Edits to a minibinder against a MerR family regulator

The target is a DNA-binding transcriptional regulator of the MerR family, from Bacillota.

Target sequence: MSYSIKEVSQKFNISSYTLRYYEKEGLLPPIQRTANGTRQYSDVDLEWLQLICCMRATGMSIAYIKDYVELCRLGENTIPQRRQIILRQKEIIENHIKEYKDLLKLVNKKLKYYDNIMDSGQNILNPQK

Starting binder sequence: DWRADFAEALRKAQAKYERLLRMWLDAIAAGASGHIVEDLGGETAFARRIRDFLWDLLYGPNQ

Predicted structure:
């Protein structure tokens, strides 16, 4: 129904500073306020925030998330542009996967070094106990 | 020797990080769009994490 910034922060596990930043940058619409100036998040605000958090989890930059959210608000005519944003993010993820695969090869070499020590080290007592 | 392979990978990772960092700072100074600035910032941070991981495995305490 209506949520305080503290409740939203706890629910999404993000700081109140980040929530204010998302509003300031236009990812969220201006948040309703009480007469005393306290922010009141609606269920619709939380739906937008869920989308923003999902896109952040893929590593998408704030500028692209802002573009994506704005395109969503404009309706179905923007689906091709939204697709291009997602395609770009897919390519970034694919490149990071390739880098992690190369890194994994190096990690496996170090593990093999330790495995050789342990296989040979059945014959090498630990002098330090 | 794994140390030689890690040292070469670390040199490459350091060079990539420095190149991306320079590109990022140059983009900021040139007033490039938020898209370009944030892309370079994200790639710089990713390159830094790779470099730091290799450094820690090669030179970290308690090898």
């Amino acid at each position: 129904m209506s949520y305080s910034i503290k409740e939203v922060s706890q629910k999404f596990n993000i700081s109140s500073y980040t929530l204010r930043y998302y509003e300031k940058e236009g990812l969220l619409p201006p948040i309703q306020r009480t007469a005393n100036g306290t922010r009141q998040y609606s269920d619709v605000d939380l739906e937008w925030l869920q989308l923003i958090c999902c896109m952040r989890a893929t590593g998408m930059s704030i500028a692209y998330i802002k573009d994506y959210v704005e395109l969503c608000r404009l309706g179905e005519n923007t689906i091709p542009q939204r697709r291009q944003i997602i395609l770009r993010q897919k390519e970034i993820i694919e490149n990071h996967i390739k880098e992690y695969k190369d890194l994994l090869k190096l990690v496996n070499k170090k593990l093999k070094y330790y495995d050789n020590i342990m296989d040979s080290g059945q014959n090498i007592l630990n002098p330090q106990k | 020797d794994w140390r030689a392979d890690f040292a070469e990978a670390l040199r490459k990772a350091q060079a990539k990080y420095e190149r991306l960092l320079r590109m990022w700072l140059d983009a900021i100074a040139a007033g490039a769009s938020g898209h370009i600035v944030e892309d370079l910032g994200g790639e710089t941070a990713f390159a830094r994490r790779i470099r730091d991981f290799l450094w820690d495995l090669l030179y970290g305490p308690n090898q």

All structures and binding effects described here are computed, not measured.

What happens when G34K puts a lysine in the binder's second helix? The variant ranks higher than the starting design and becomes the baseline. Gly34 only grazes target Ala63, whereas Lys34 forms a salt bridge with target Glu25. The gain may come from having a side chain that reaches the target, or from replacing flexible glycine with a residue better suited to a helix.

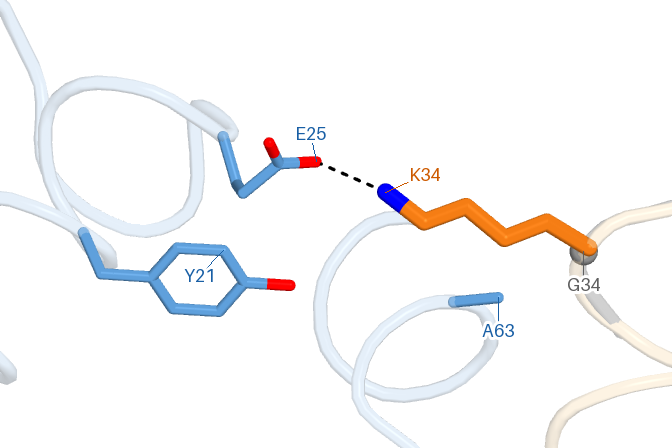
G34K, with the old residue in gray, the new side chain in orange and target Tyr21, Glu25 and Ala63 in blue. Here and below, any dashes link polar atoms that lie close in one sampled model; the text follows the consensus of the predictions, so the two can differ.

How does E38Q, which removes a charge from the second helix, compare? Predicted affinity is about the same, and the baseline keeps Glu38. Both side chains rest against target Ser61 and hydrogen bond to the backbone of target Ile62 and Ala63. A neutral amide can accept hydrogen bonds much as a carboxylate does, so the charge appears dispensable.

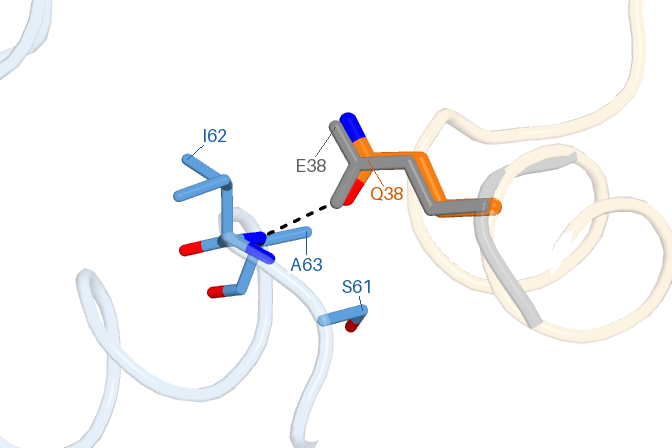
E38Q beside target Ser61, Ile62 and Ala63.

What does a larger ring do in H35W? The predicted effect is negative, so His35 stays. This second-helix histidine lies against target Ala63 and Tyr64 and hydrogen bonds to Asp67. Tryptophan keeps the Tyr64 and Asp67 contacts but exchanges Ala63 for target Ile85. Although binder Asp39 gains a hydrogen bond to Tyr64, binder Lys34 loses its salt bridge and Glu38 its bonds to the target backbone. The bulkier ring probably pushes its neighbors out of position.

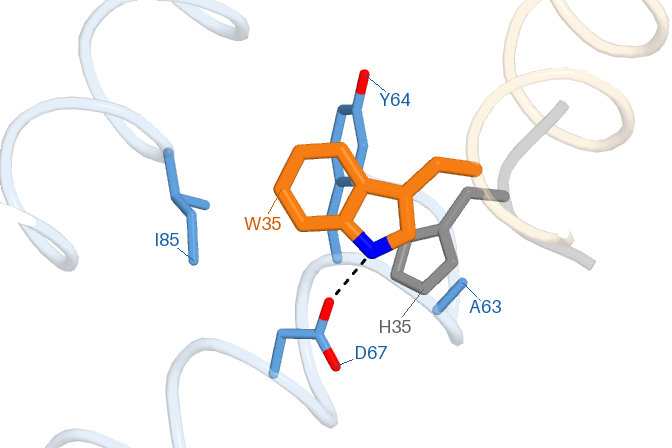
H35W among target Ala63, Tyr64, Asp67 and Ile85.

How does an aromatic side chain fare in E38F? The calculation disfavors it, and the edit is dropped. Phe38 touches target Ser61 and Ala63, but its ring cannot make glutamate's hydrogen bonds to the backbone of Ile62 and Ala63. Binder Lys34 also loses its salt bridge. New contacts between binder Asp39 and target Tyr64 apparently do not make up for these polar interactions.

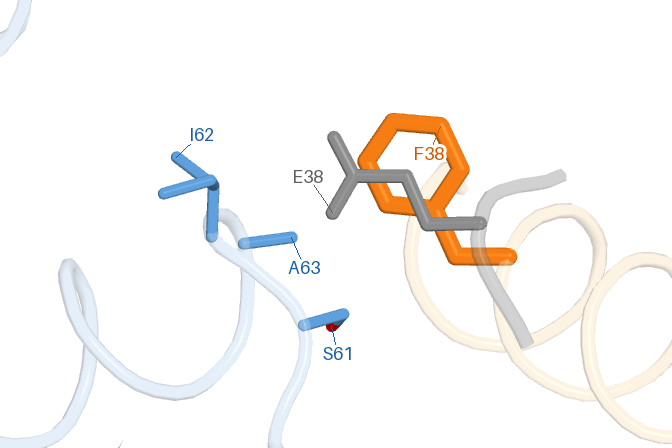
E38F with target Ser61, Ile62 and Ala63.

What follows when F46Y adds a hydroxyl to a second-helix ring? The ranking hardly moves, and Phe46 remains. Phenylalanine nestles against target His96, Glu99 and Tyr100. Tyrosine keeps His96 and Tyr100 and hydrogen bonds to Glu99, while binder Glu43 stops packing against His96. The new bond and the lost packing may roughly cancel.

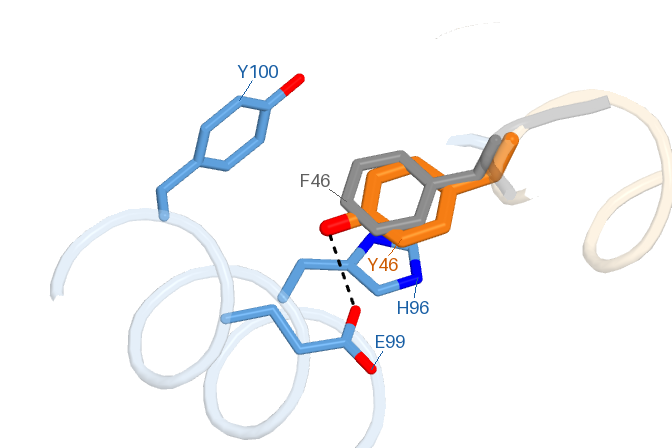
F46Y against target His96, Glu99 and Tyr100.

What if H35M replaces the histidine ring with a flexible chain? Predicted affinity decreases sharply, and the baseline stands. Met35 contacts target Tyr64, including through a backbone hydrogen bond, but gives up target Ala63 and the bond to Asp67. As with tryptophan, binder Asp39 picks up Tyr64 while the binder's Lys34 salt bridge and Glu38 hydrogen bonds disappear. Losing Asp67 as well may explain why this penalty is so large.

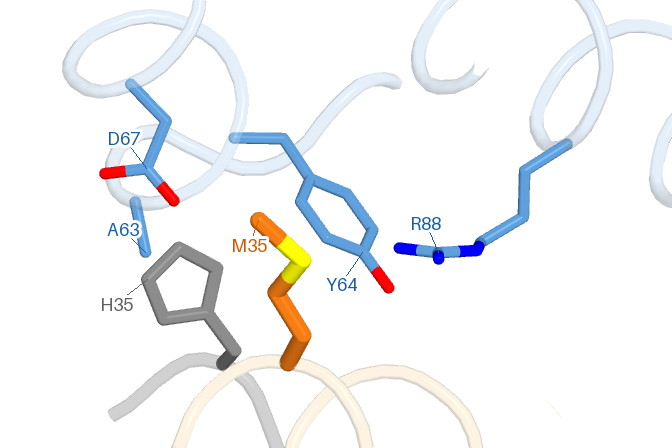
H35M near target Ala63, Tyr64, Asp67 and Arg88.

What comes of lengthening a first-helix side chain with A9M? The variant ranks lower and is set aside. Ala9 only brushes target Leu106, while Met9 packs against both Leu106 and Asp102. The added contact does not explain the result, though placing a nonpolar chain against a charged aspartate may carry a cost.

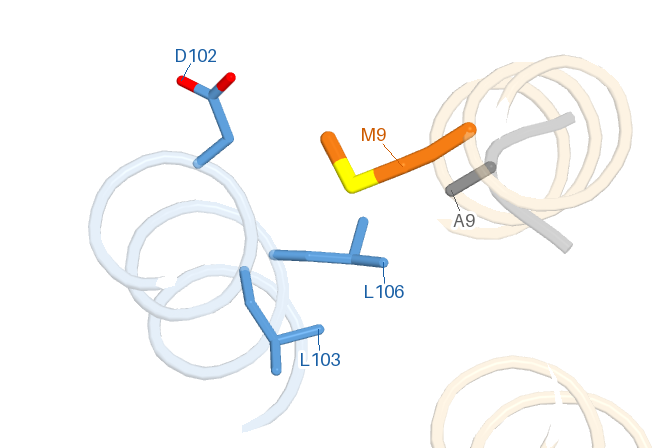
A9M facing target Asp102, Leu103 and Leu106.

How does F53H, a change of ring in the second helix, affect the design? It is predicted to stabilize the complex and joins G34K in the baseline. Phe53 sits against target Leu103 and Val107, whereas His53 keeps Leu103 and meets Tyr100 instead. Binder Glu38 also gains a hydrogen bond to target Ser61, while binder Asp5 stops packing against target Lys109. A smaller, polar ring plausibly suits the space beside the tyrosine's hydroxyl group.

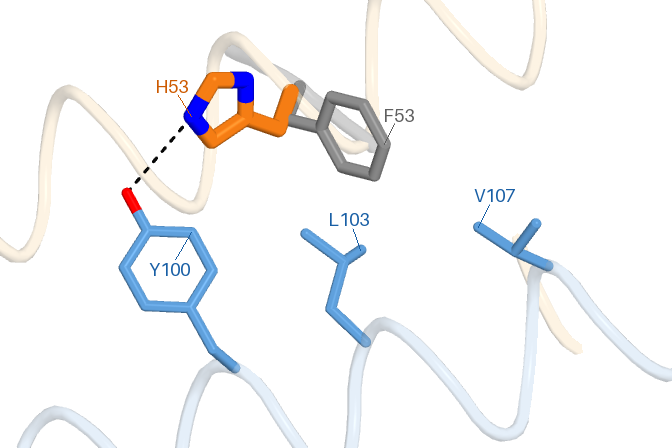
F53H beside target Tyr100, Leu103 and Val107.

What results from pairing W2D in the first helix with H35R in the second? The variant ranks far lower, and neither edit is kept. In the baseline, Trp2 lies against target Lys110 and Tyr113, while His35 touches target Ala63, Tyr64 and Asp67 and hydrogen bonds to Asp67 and the Ala63 backbone. The calculation cannot place the edited binder reliably, so its contacts are unknown. Aspartate lacks tryptophan's broad nonpolar face, and arginine may be too long for the histidine's niche, but the two effects cannot be separated.

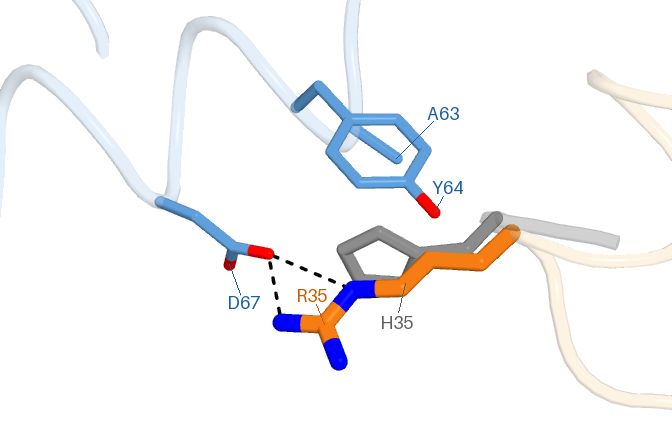
H35R with target Ala63, Tyr64 and Asp67.

How does the first helix take a polar side chain in F6Q? The predicted effect is about neutral, so the baseline is unchanged. Phe6 touches target Leu106 and Lys110. Gln6 lets go of Lys110 but stays against Leu106 and hydrogen bonds to its backbone. Binder Trp2 also gains contact with target Gln128, and binder Leu57 with Leu106. An aromatic ring seems unnecessary at this position.

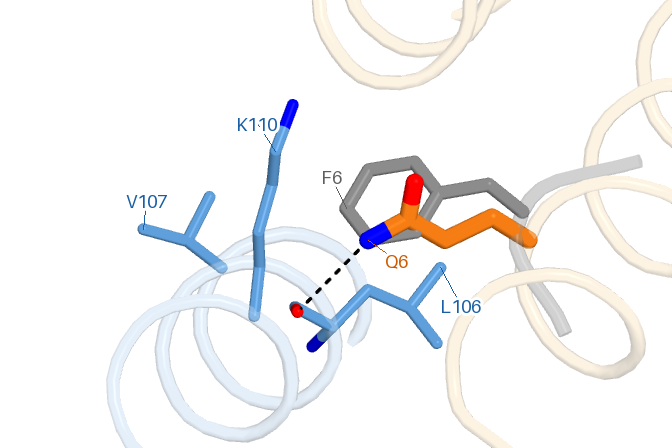
F6Q near target Leu106, Val107 and Lys110.

What does reversing a second-helix charge with E43K do? The variant ranks about level with the baseline and is not adopted. Glu43 touches and hydrogen bonds to target His96, whereas Lys43 finds no lasting partner. Elsewhere, binder Arg3 comes to rest against target Lys129 and bonds to its backbone. Either the His96 bond contributes little or the new contacts offset its loss.

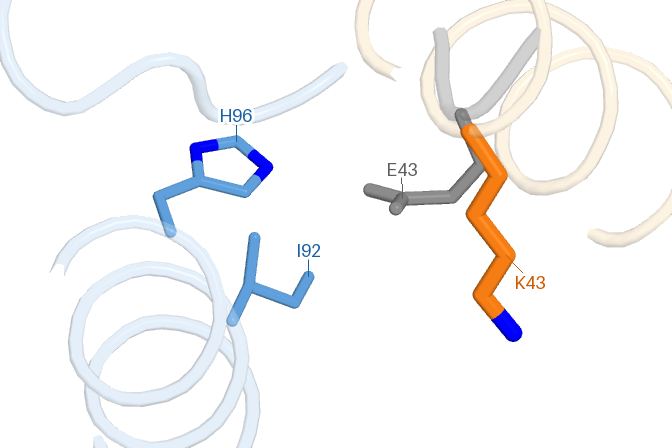
E43K with target Ile92 and His96.

How do F6V and K34Q fare together? The pair is favored by the calculation, and both edits enter the baseline alongside His53. Val6 keeps phenylalanine's contact with target Leu106 but not with Lys110. Gln34 trades the salt bridge to target Glu25 for packing against Ala63. Binder Leu57 now packs against target Leu106 and Lys110, and binder Glu38 against target Ile62, while binder His35 loses its bond to the Ala63 backbone and binder Glu43 its packing on target His96. The smaller side chains may let the helices settle more snugly, though neither edit can be credited alone. The Glu25 salt bridge is evidently not essential.

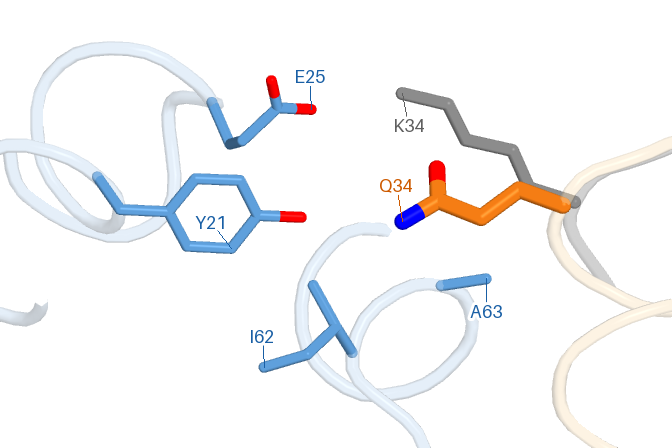
K34Q among target Tyr21, Glu25, Ile62 and Ala63.

What does E38Q do on this new baseline? Predicted affinity again changes little, and Glu38 stays. Glutamine preserves the packing on target Ser61 and both bonds to the backbone of Ile62 and Ala63. It loses the hydrogen bond to Ser61 and the packing on Ile62, and binder Gln34 slips off Ala63. The two backbone bonds look like the important part of this position's job.

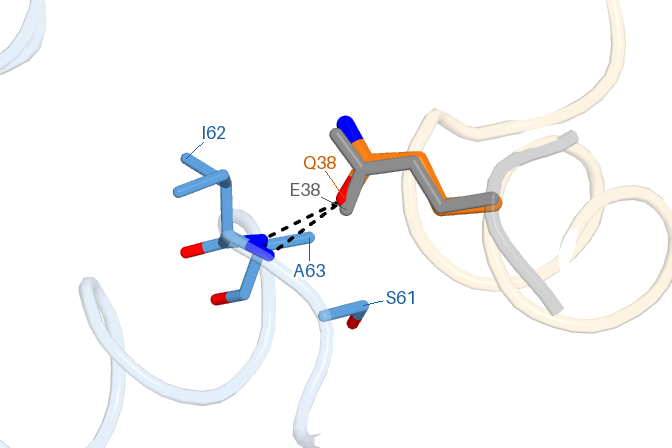
E38Q next to target Ser61, Ile62 and Ala63.

What happens when D39K reverses the neighboring charge? The edit is predicted to destabilize the complex, so Asp39 is retained. Aspartate forms a salt bridge with target Arg88, which lysine scarcely reaches, and binder Glu43 also loses its hydrogen bond to target His96. Replacing an attractive pair with two positive charges is the likely cause.

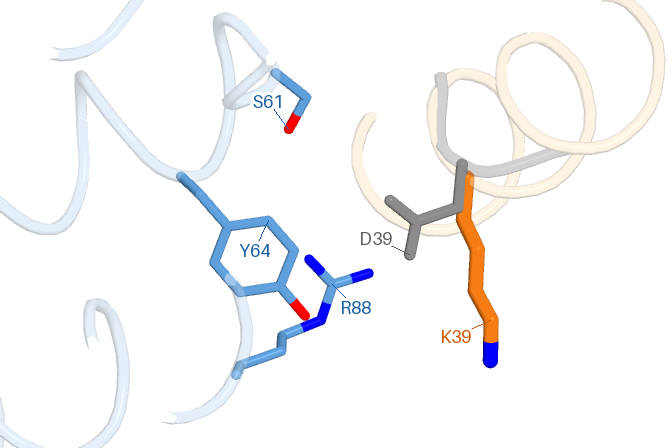
D39K with target Ser61, Tyr64 and Arg88.

How does trimming a second-helix side chain with I36V register? The calculation shows no real preference, and Ile36 remains. Neither residue makes sustained contact with the target, so removing one carbon probably leaves the interface undisturbed.

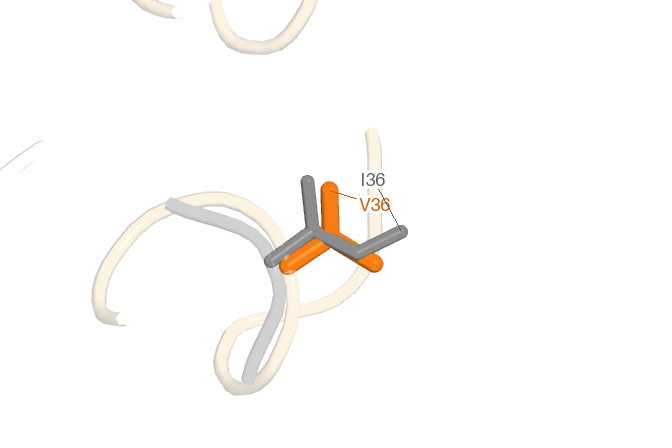
I36V, with no target residue close enough to be drawn.

What is the effect of R3Q, near the start of the first helix? Predicted affinity decreases, and the baseline keeps Arg3. Arginine only skims target Tyr113 and Lys129, while glutamine packs against target Gln128. The larger changes lie elsewhere: binder Trp2 gains a bond to the backbone of target Leu106 but leaves Tyr113, and binder Leu57 loses both its packing and its backbone hydrogen bond with target Lys110. Arg3 may therefore matter indirectly, by helping to position this end of the binder.

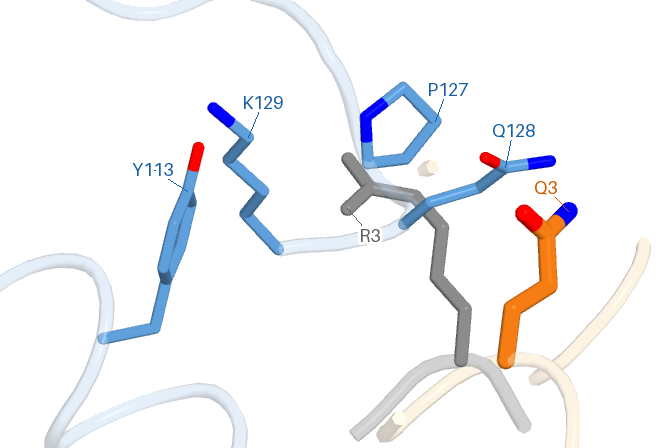
R3Q near target Tyr113, Pro127, Gln128 and Lys129.

What if L25E adds a negative charge to the first helix? The ranking is essentially unchanged, and the edit is not carried forward. Neither leucine nor glutamate engages the target steadily here, which probably explains why such different chemistry is tolerated.

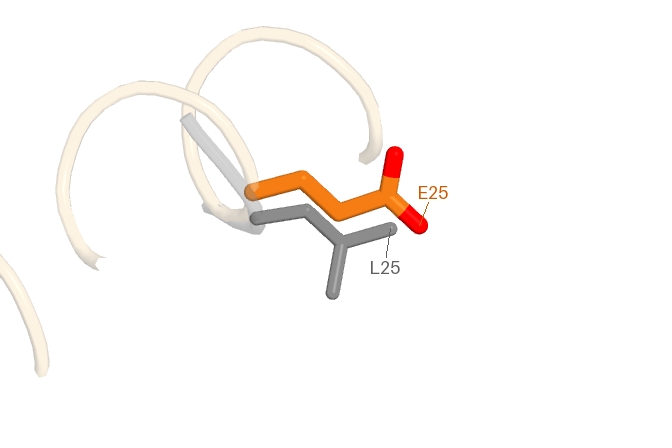
L25E, with no target residue near enough to appear.

How does the second helix respond to L54F combined with L58Q? The predicted effect is negative, and both leucines stay. Leu54 rests on target Leu103, and Phe54 reaches Leu106 as well. Position 58 has no persistent target contact with either side chain. The contacts do not account for the decline. Crowding by the ring or a loss of packing within the binder is possible, and neither edit can be singled out.

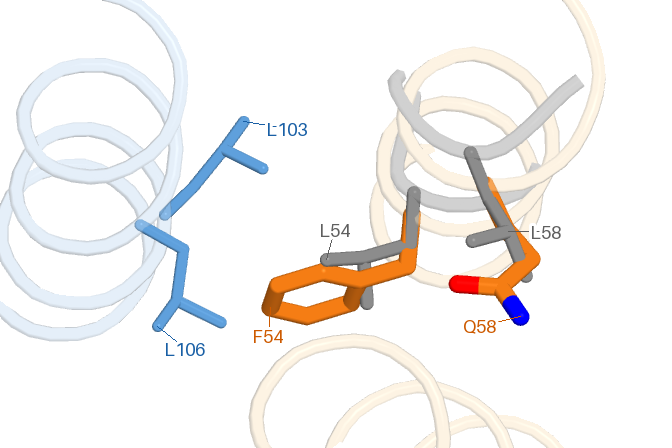
L54F and L58Q with target Leu103 and Leu106.

The best design overall differs from the start by F6V, G34Q and F53H. It ranks far higher than the starting binder, and its interface is predicted with confidence.

Final binder sequence: DWRADVAEALRKAQAKYERLLRMWLDAIAAGASQHIVEDLGGETAFARRIRDHLWDLLYGPNQ

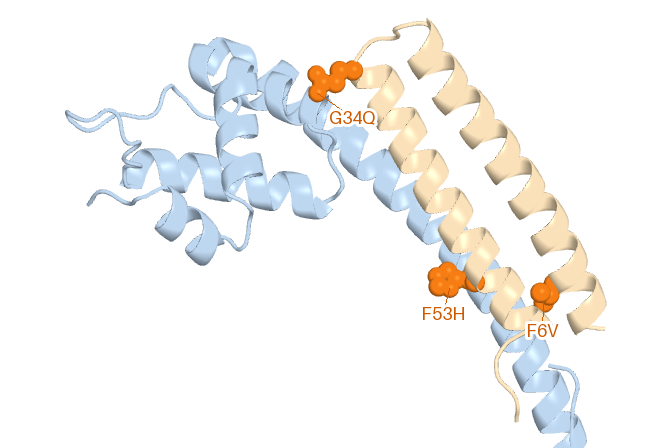
The whole final complex, with the target in pale blue, the binder in pale orange and the side chains that differ from the start as orange spheres.

Against this target, the predictions favor a polar cluster early in the binder's second helix. Position 35 does best as histidine, fitting against target Ala63 and Tyr64 and bonding to Asp67. Position 38 calls for a hydrogen bond acceptor, glutamate or glutamine, facing the backbone of target Ile62 and Ala63. An acidic residue at 39 pairs with target Arg88. At 34, lysine is preferred to glycine, and glutamine ranks higher still when combined with valine at 6.

Farther along, the modelled interface relies more on packing. Phenylalanine or tyrosine at binder position 46 covers target His96 and Tyr100, and binder Ile50 also meets Tyr100. Histidine at 53 touches target Leu103 and, in the final design, hydrogen bonds to Tyr100. Binder Leu54 and Leu57 cover the nonpolar strip of target Leu103, Leu106 and Val107. From the first helix, Trp2 lies against target Lys109, Lys110 and Tyr113, Val6 meets Leu106, and Asp5 and Lys16 form salt bridges with target Lys109 and Glu99, respectively.

The predictions tolerate the edits tried at binder positions 25, 36 and 43. They argue against tryptophan or methionine at 35, a nonpolar ring at 38, a positive charge at 39, methionine at 9 and glutamine at 3, and against the pairs W2D with H35R and L54F with L58Q.